Interviewer: A phenylalanine stands out on one strand of our target, an AIM24 family protein, near a short helix bearing two valines.

The target sequence is: MDLNLRGQSVTRVCFDATLTFLTSEDYEVRVETDASIQVPGGDLVLFGPESPGAAAVQLVSLVHDAVASAEVGSAGDLLISFESGAELAVAPNSDYEAWGLVGPSGSRVVCMPGGEIARWSEQ

The starting minibinder, 75 residues long, is: SILERRTVSSMDEALAQLDEIIAEKGYELLGERRRGDLLNVAFLRKGNNDYYIVIYKDEDSPQGDYILVEMQIEE

How do they meet?

Designer: All structures and binding effects here come from computer models, not measurements. The binder's R33, L39 and V41 surround that phenylalanine, target F15, while its fourth and fifth strands cover target V57 and V60. Each design is compared with the baseline, the best one so far.

Interviewer: What does R35Y/Y56R do, on binder strands two and four?

Designer: It gives a far poorer predicted binder. Originally, R35 hydrogen-bonds to the target backbone at F15, D16 and E50, and Y56 rests on target G53 and A54. The variant cannot be placed reliably, so its contacts are unknown and neither replacement can be singled out.

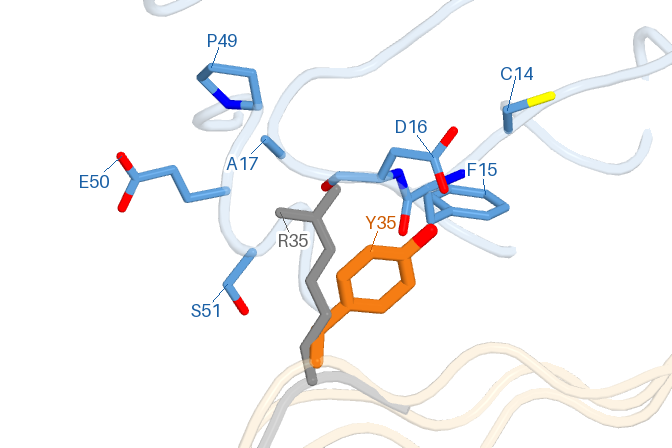
R35Y overlaid on the earlier pose near target F15, D16 and E50, with the old side chain gray, the new orange and target residues blue. Each close-up shows one of several predicted models, with close polar atoms joined by dashes; the text counts only contacts that most of the models share.

Interviewer: And R33Q, on the second strand?

Designer: That is predicted to boost binding greatly, and it becomes the baseline. Arginine forms a salt bridge with target D16. Glutamine gives that up, but stays against target F15, bonds to its backbone and touches C14. A shorter, neutral amide may suit this strand's exposed backbone better.

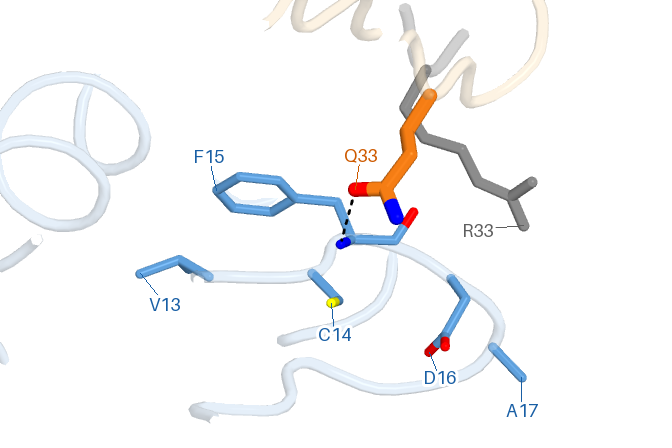
R33Q beside target C14, F15 and D16.

Interviewer: What about R35M/Y52V, on strands two and four?

Designer: This design is a better predicted binder, so both replacements carry forward. Methionine trades arginine's backbone bonds for added packing against target F15 and P52, plausibly a good home for a flexible nonpolar chain. Valine keeps tyrosine's contact with target V60 but loses V63. Either replacement could supply the gain.

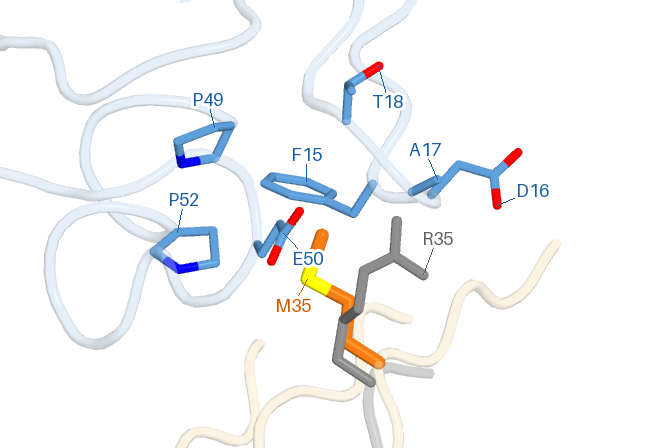
R35M near target F15, D16, E50 and P52.

Interviewer: G31E adds a side chain to strand two. What follows?

Designer: It is predicted to be helpful and joins the baseline. Glycine has no lasting target contact, whereas glutamate forms a salt bridge with target R12. Replacing a flexible glycine may also steady the strand.

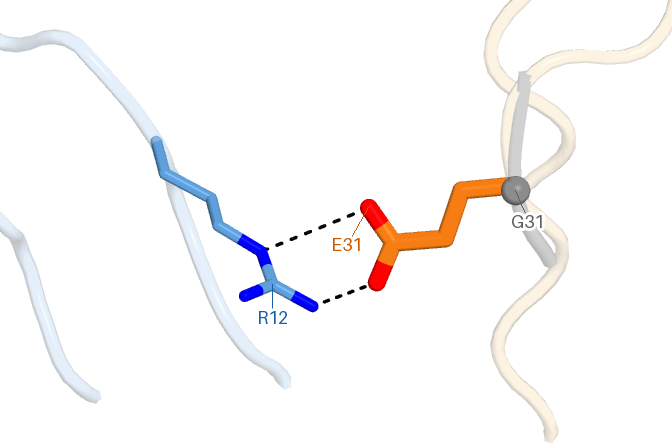
G31E with target R12.

Interviewer: How does I73L/E74K fare, in the binder's terminal loop?

Designer: The pair is predicted to boost binding, and both stay. Leucine retains isoleucine's contact with target V63, though not H64. Lysine preserves its position's backbone bond to target H64, and adds a salt bridge with D65 and a bond to the S61 backbone. Reversing the charge near an aspartate is a plausible explanation, but the pair doesn't isolate it.

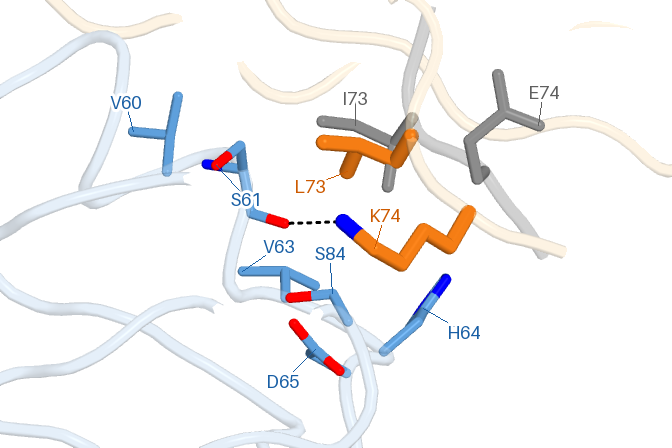
I73L/E74K beside target S61, V63, H64 and D65.

Interviewer: And Y56L/L73V?

Designer: Predicted binding is sharply diminished. Tyrosine spans target G53, A54 and V57, while leucine reaches only A54. Valine merely grazes target V63, and binder K74 loses its bond to target S61. Both smaller side chains seem to leave surface uncovered.

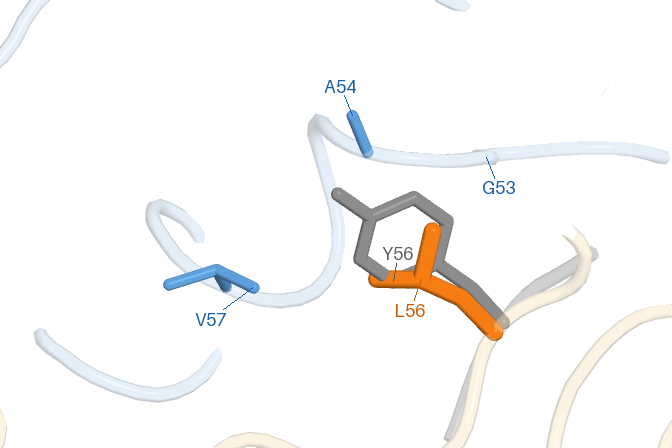
Y56L against target G53, A54 and V57.

Interviewer: What if L73K puts a charge in the loop?

Designer: That is predicted to be harmful. Lysine bonds to the target backbone at V60, S61 and V63, but leucine's packing against V63 disappears, as do the contacts of binder M71 and K74 with target S61. The new bonds apparently don't repay those losses.

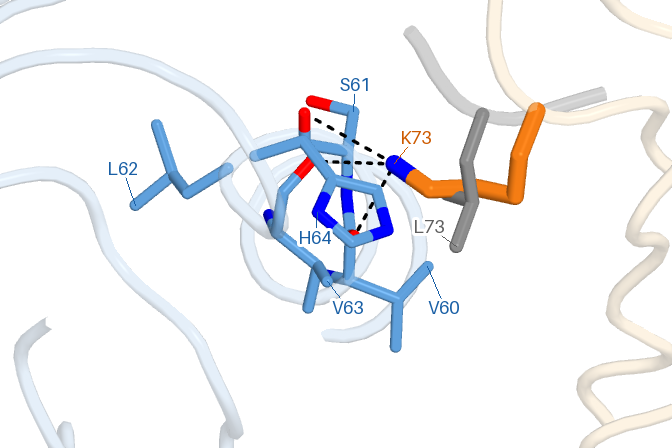
L73K near target V60, S61 and V63.

Interviewer: What does V54M do on strand four?

Designer: It makes a poorer predicted binder. Methionine keeps valine's contacts with target V57 and V60 and adds A56. However, binder Y56 and M71 both lose target V57, and M71 loses V60 too, suggesting that the longer chain crowds its neighbours off the helix.

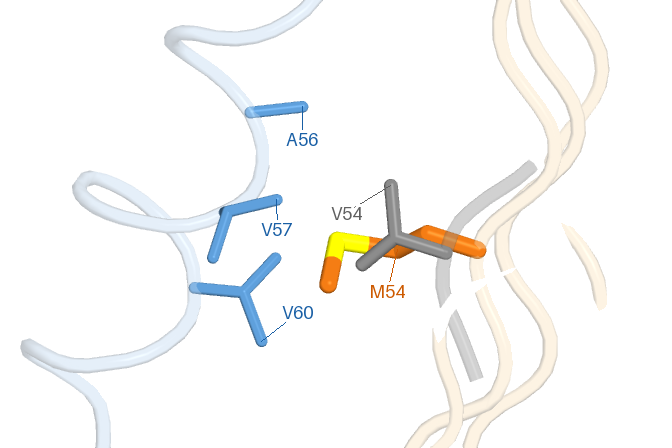
V54M facing target A56, V57 and V60.

Interviewer: And Q33W/L39F, with aromatics on strands two and three?

Designer: Together they are predicted to diminish binding. Both rings touch target F15, but tryptophan lacks the bonds glutamine makes in the baseline to the target backbone at V13 and F15. Phenylalanine swaps leucine's contact with target A56 for S51, and binder M35 loses target F15 and P52, possibly through crowding.

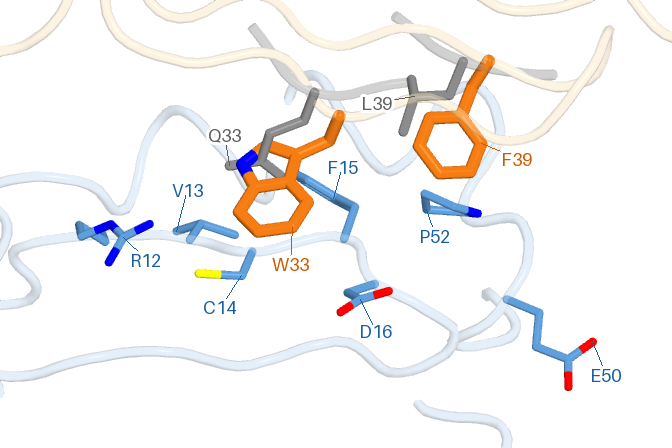
Q33W/L39F around target V13, F15 and P52.

Interviewer: Y56F removes just a hydroxyl. Does that matter?

Designer: It is predicted to be harmless, with no real gain, so the baseline keeps tyrosine. Phenylalanine covers the same target residues, G53, A54 and V57, which suggests the ring does the work.

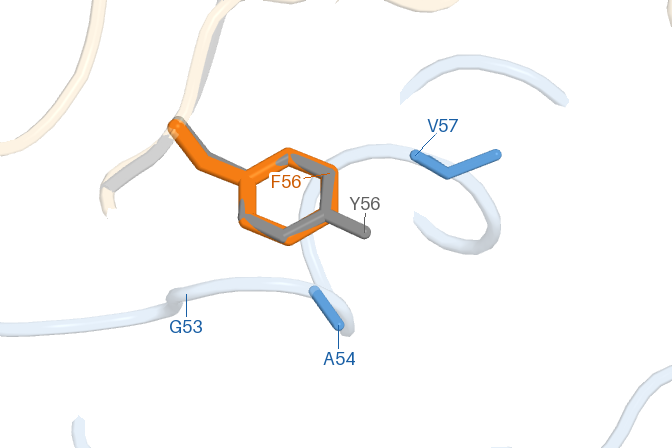
Y56F over target G53, A54 and V57.

Interviewer: What about L38I, on strand three?

Designer: Predicted binding is essentially unchanged, and leucine stays. Either isomer lies against target S51, so this contact seems indifferent to where the side chain branches.

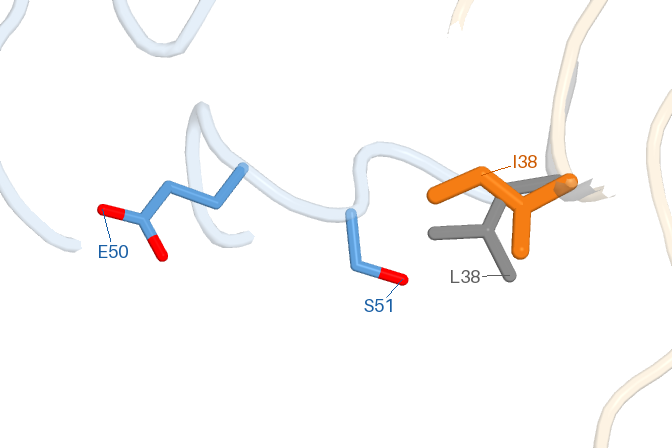
L38I next to target E50 and S51.

Interviewer: How does E31K/V54Y compare?

Designer: It is a much poorer predicted binder, with no dependable bound arrangement. Lysine would put a positive charge by target R12, glutamate's former partner, and tyrosine would need room where valine meets target V57 and V60. Repulsion and crowding are both plausible, but remain inferences.

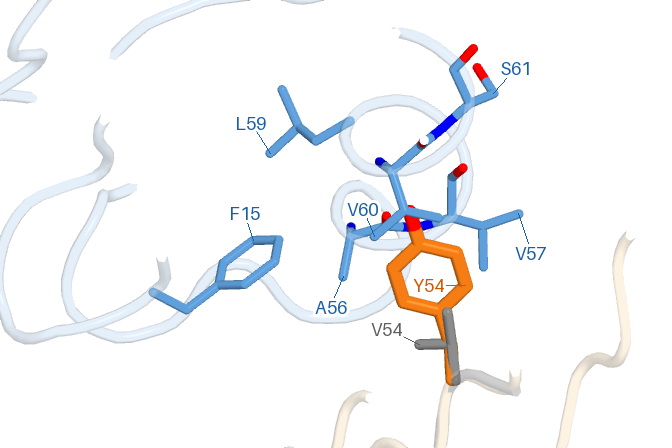
V54Y overlaid on the earlier pose near target A56, V57 and V60.

Interviewer: And M71V/K74L, on strand five and the loop after it?

Designer: The pair is predicted to be neutral, leaving the baseline as it is. Methionine lies across target V57, V60 and S61, whereas valine hardly reaches the helix. Leucine loses lysine's salt bridge but packs against target H64 and D65, keeping the backbone bond to H64. Binder I2 also picks up target V57, so gains may offset losses.

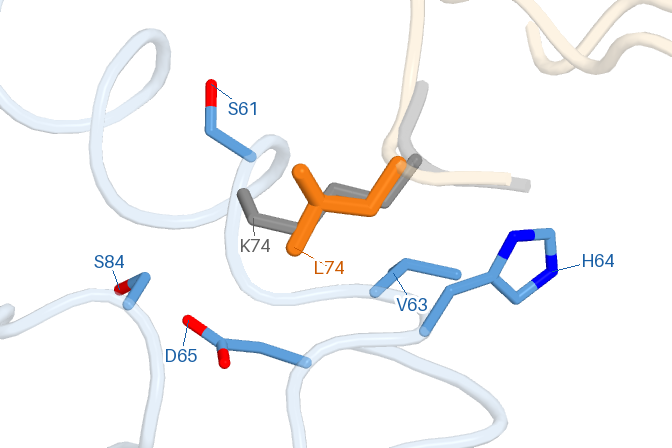
K74L beside target H64 and D65.

Interviewer: What does L73V do alone?

Designer: It is predicted to be harmful. Valine only skims target V63, where leucine packs, and binder K74 loses its bonds to target S61 and H64. The penalty is smaller than for Y56L/L73V, implying that losing the ring adds a cost in that pair.

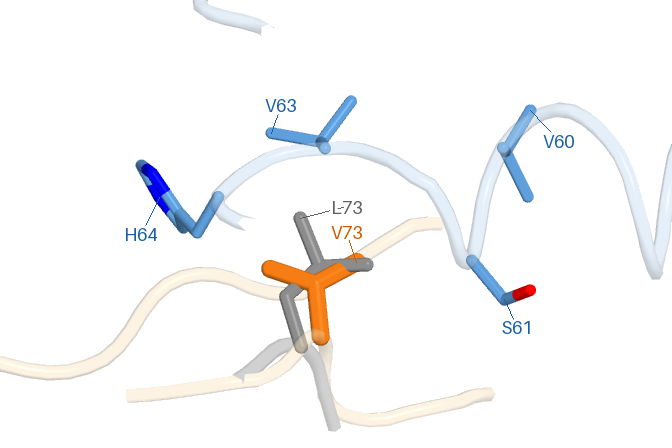
L73V near target V60, V63 and H64.

Interviewer: And Q33V, back on strand two?

Designer: This one is predicted to diminish binding severely. Valine's side chain cannot make glutamine's hydrogen bonds to the target backbone at V13 and F15, and it scarcely meets F15. Binder K74 also loses its salt bridge. With arginine and tryptophan in mind, I infer that this spot favors a well-placed amide.

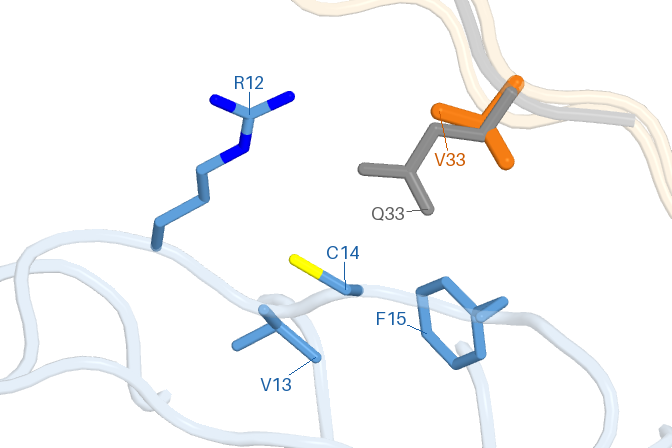
Q33V alongside target V13, C14 and F15.

Interviewer: What happens with M35F/M71A?

Designer: The result is a poorer predicted binder. Phenylalanine sits against target D16, A17 and E50, abandoning methionine's contacts with F15 and P52. Alanine makes no consistent contact with the target helix, and binder K74 loses its links to target S61 and, as a salt bridge, D65. The two replacements' shares can't be separated.

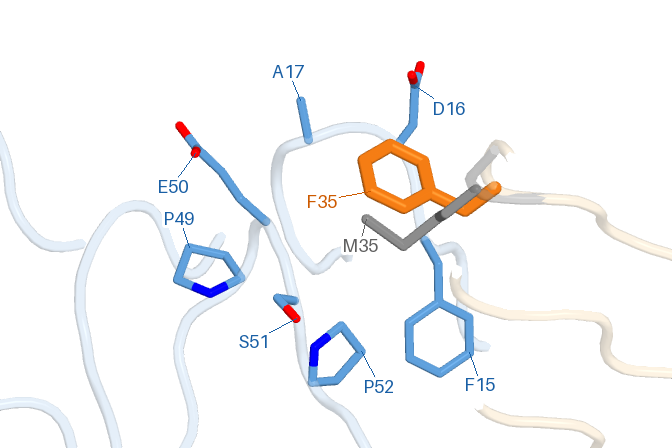
M35F among target F15, D16, A17, E50 and P52.

Interviewer: V52Y/V54L restores one starting residue and changes its strand neighbour. How does it do?

Designer: It is predicted to be very harmful. Tyrosine adds target V63 and leucine adds target A56 to what the valines already touch, so their own contacts don't explain it. Elsewhere, binder Q33 loses its bond to target V13, and binder M35 and Y56 lose target F15 and V57, respectively. Extra bulk may shift the whole sheet.

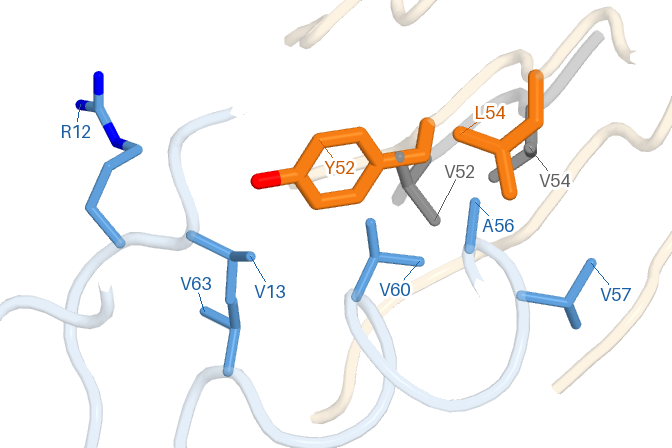
V52Y/V54L facing target A56, V57, V60 and V63.

Interviewer: And Y56R/L73M?

Designer: That design is a far poorer predicted binder. Of tyrosine's three target partners, arginine keeps only A54, while methionine moves from leucine's spot on target V63 to V60 and S61. The pattern resembles Y56L/L73V, which also loses the ring and the packing against V63.

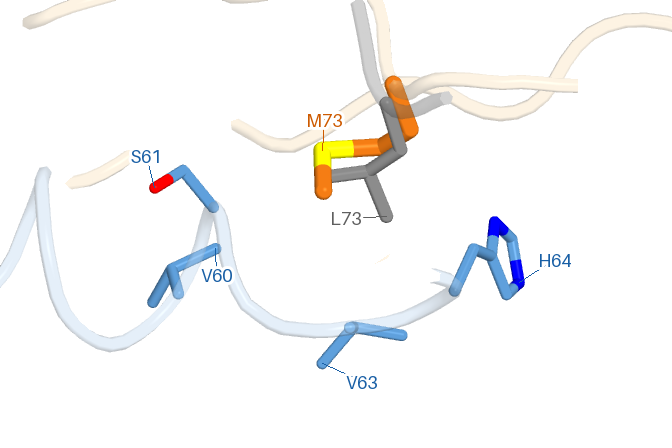
L73M near target V60, S61 and V63.

Interviewer: What about L39Y/K74R?

Designer: Predicted binding is greatly diminished. Arginine keeps the salt bridge with target D65 but loses the backbone bond to H64. Tyrosine gains a bond to the backbone of target F15 and gives up leucine's contact with A56. Meanwhile, binder M35 loses target F15, E50 and P52. As in Q33W/L39F, a ring at 39 may displace that methionine, though neither design isolates it.

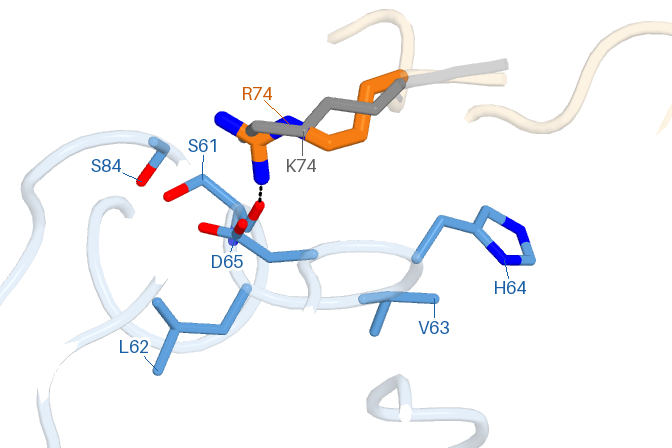
K74R beside target S61, H64 and D65.

Interviewer: Which design comes out best overall?

Designer: The one carrying G31E/R33Q/R35M/Y52V/I73L/E74K. It is a far better predicted binder than the start, with a confidently modelled interface.

Its sequence is: SILERRTVSSMDEALAQLDEIIAEKGYELLEEQRMGDLLNVAFLRKGNNDYVIVIYKDEDSPQGDYILVEMQLKE

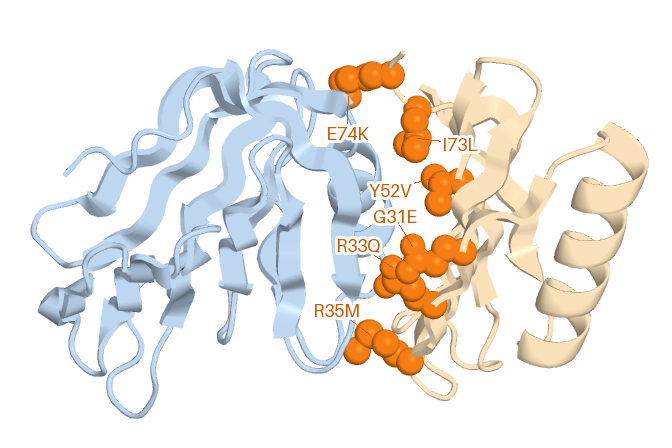
The whole final complex, with the target pale blue, the binder pale orange and side chains that differ from the start as orange spheres.

Interviewer: So what does this target want from a binder?

Designer: Along the target's strand, the predictions favor glutamine at binder position 33 to bond with the backbone, and glutamate at 31 to pair with target R12. Around target F15 and P52, they favor nonaromatic, hydrophobic side chains such as binder M35 and L39, although that evidence comes from paired replacements.

Over the target helix, they favor small valines at binder positions 52 and 54 and an aromatic ring at 56, with leucine at 73 reaching target V63. Lysine at 74 complements target D65, but M71V/K74L shows some latitude there, as L38I does near target S51.

The things to avoid are extra bulk at 54, valine at 33, valine or lysine at 73, and probably rings at 35 or 39. In these models, an added contact often fails to help when neighbouring side chains lose theirs.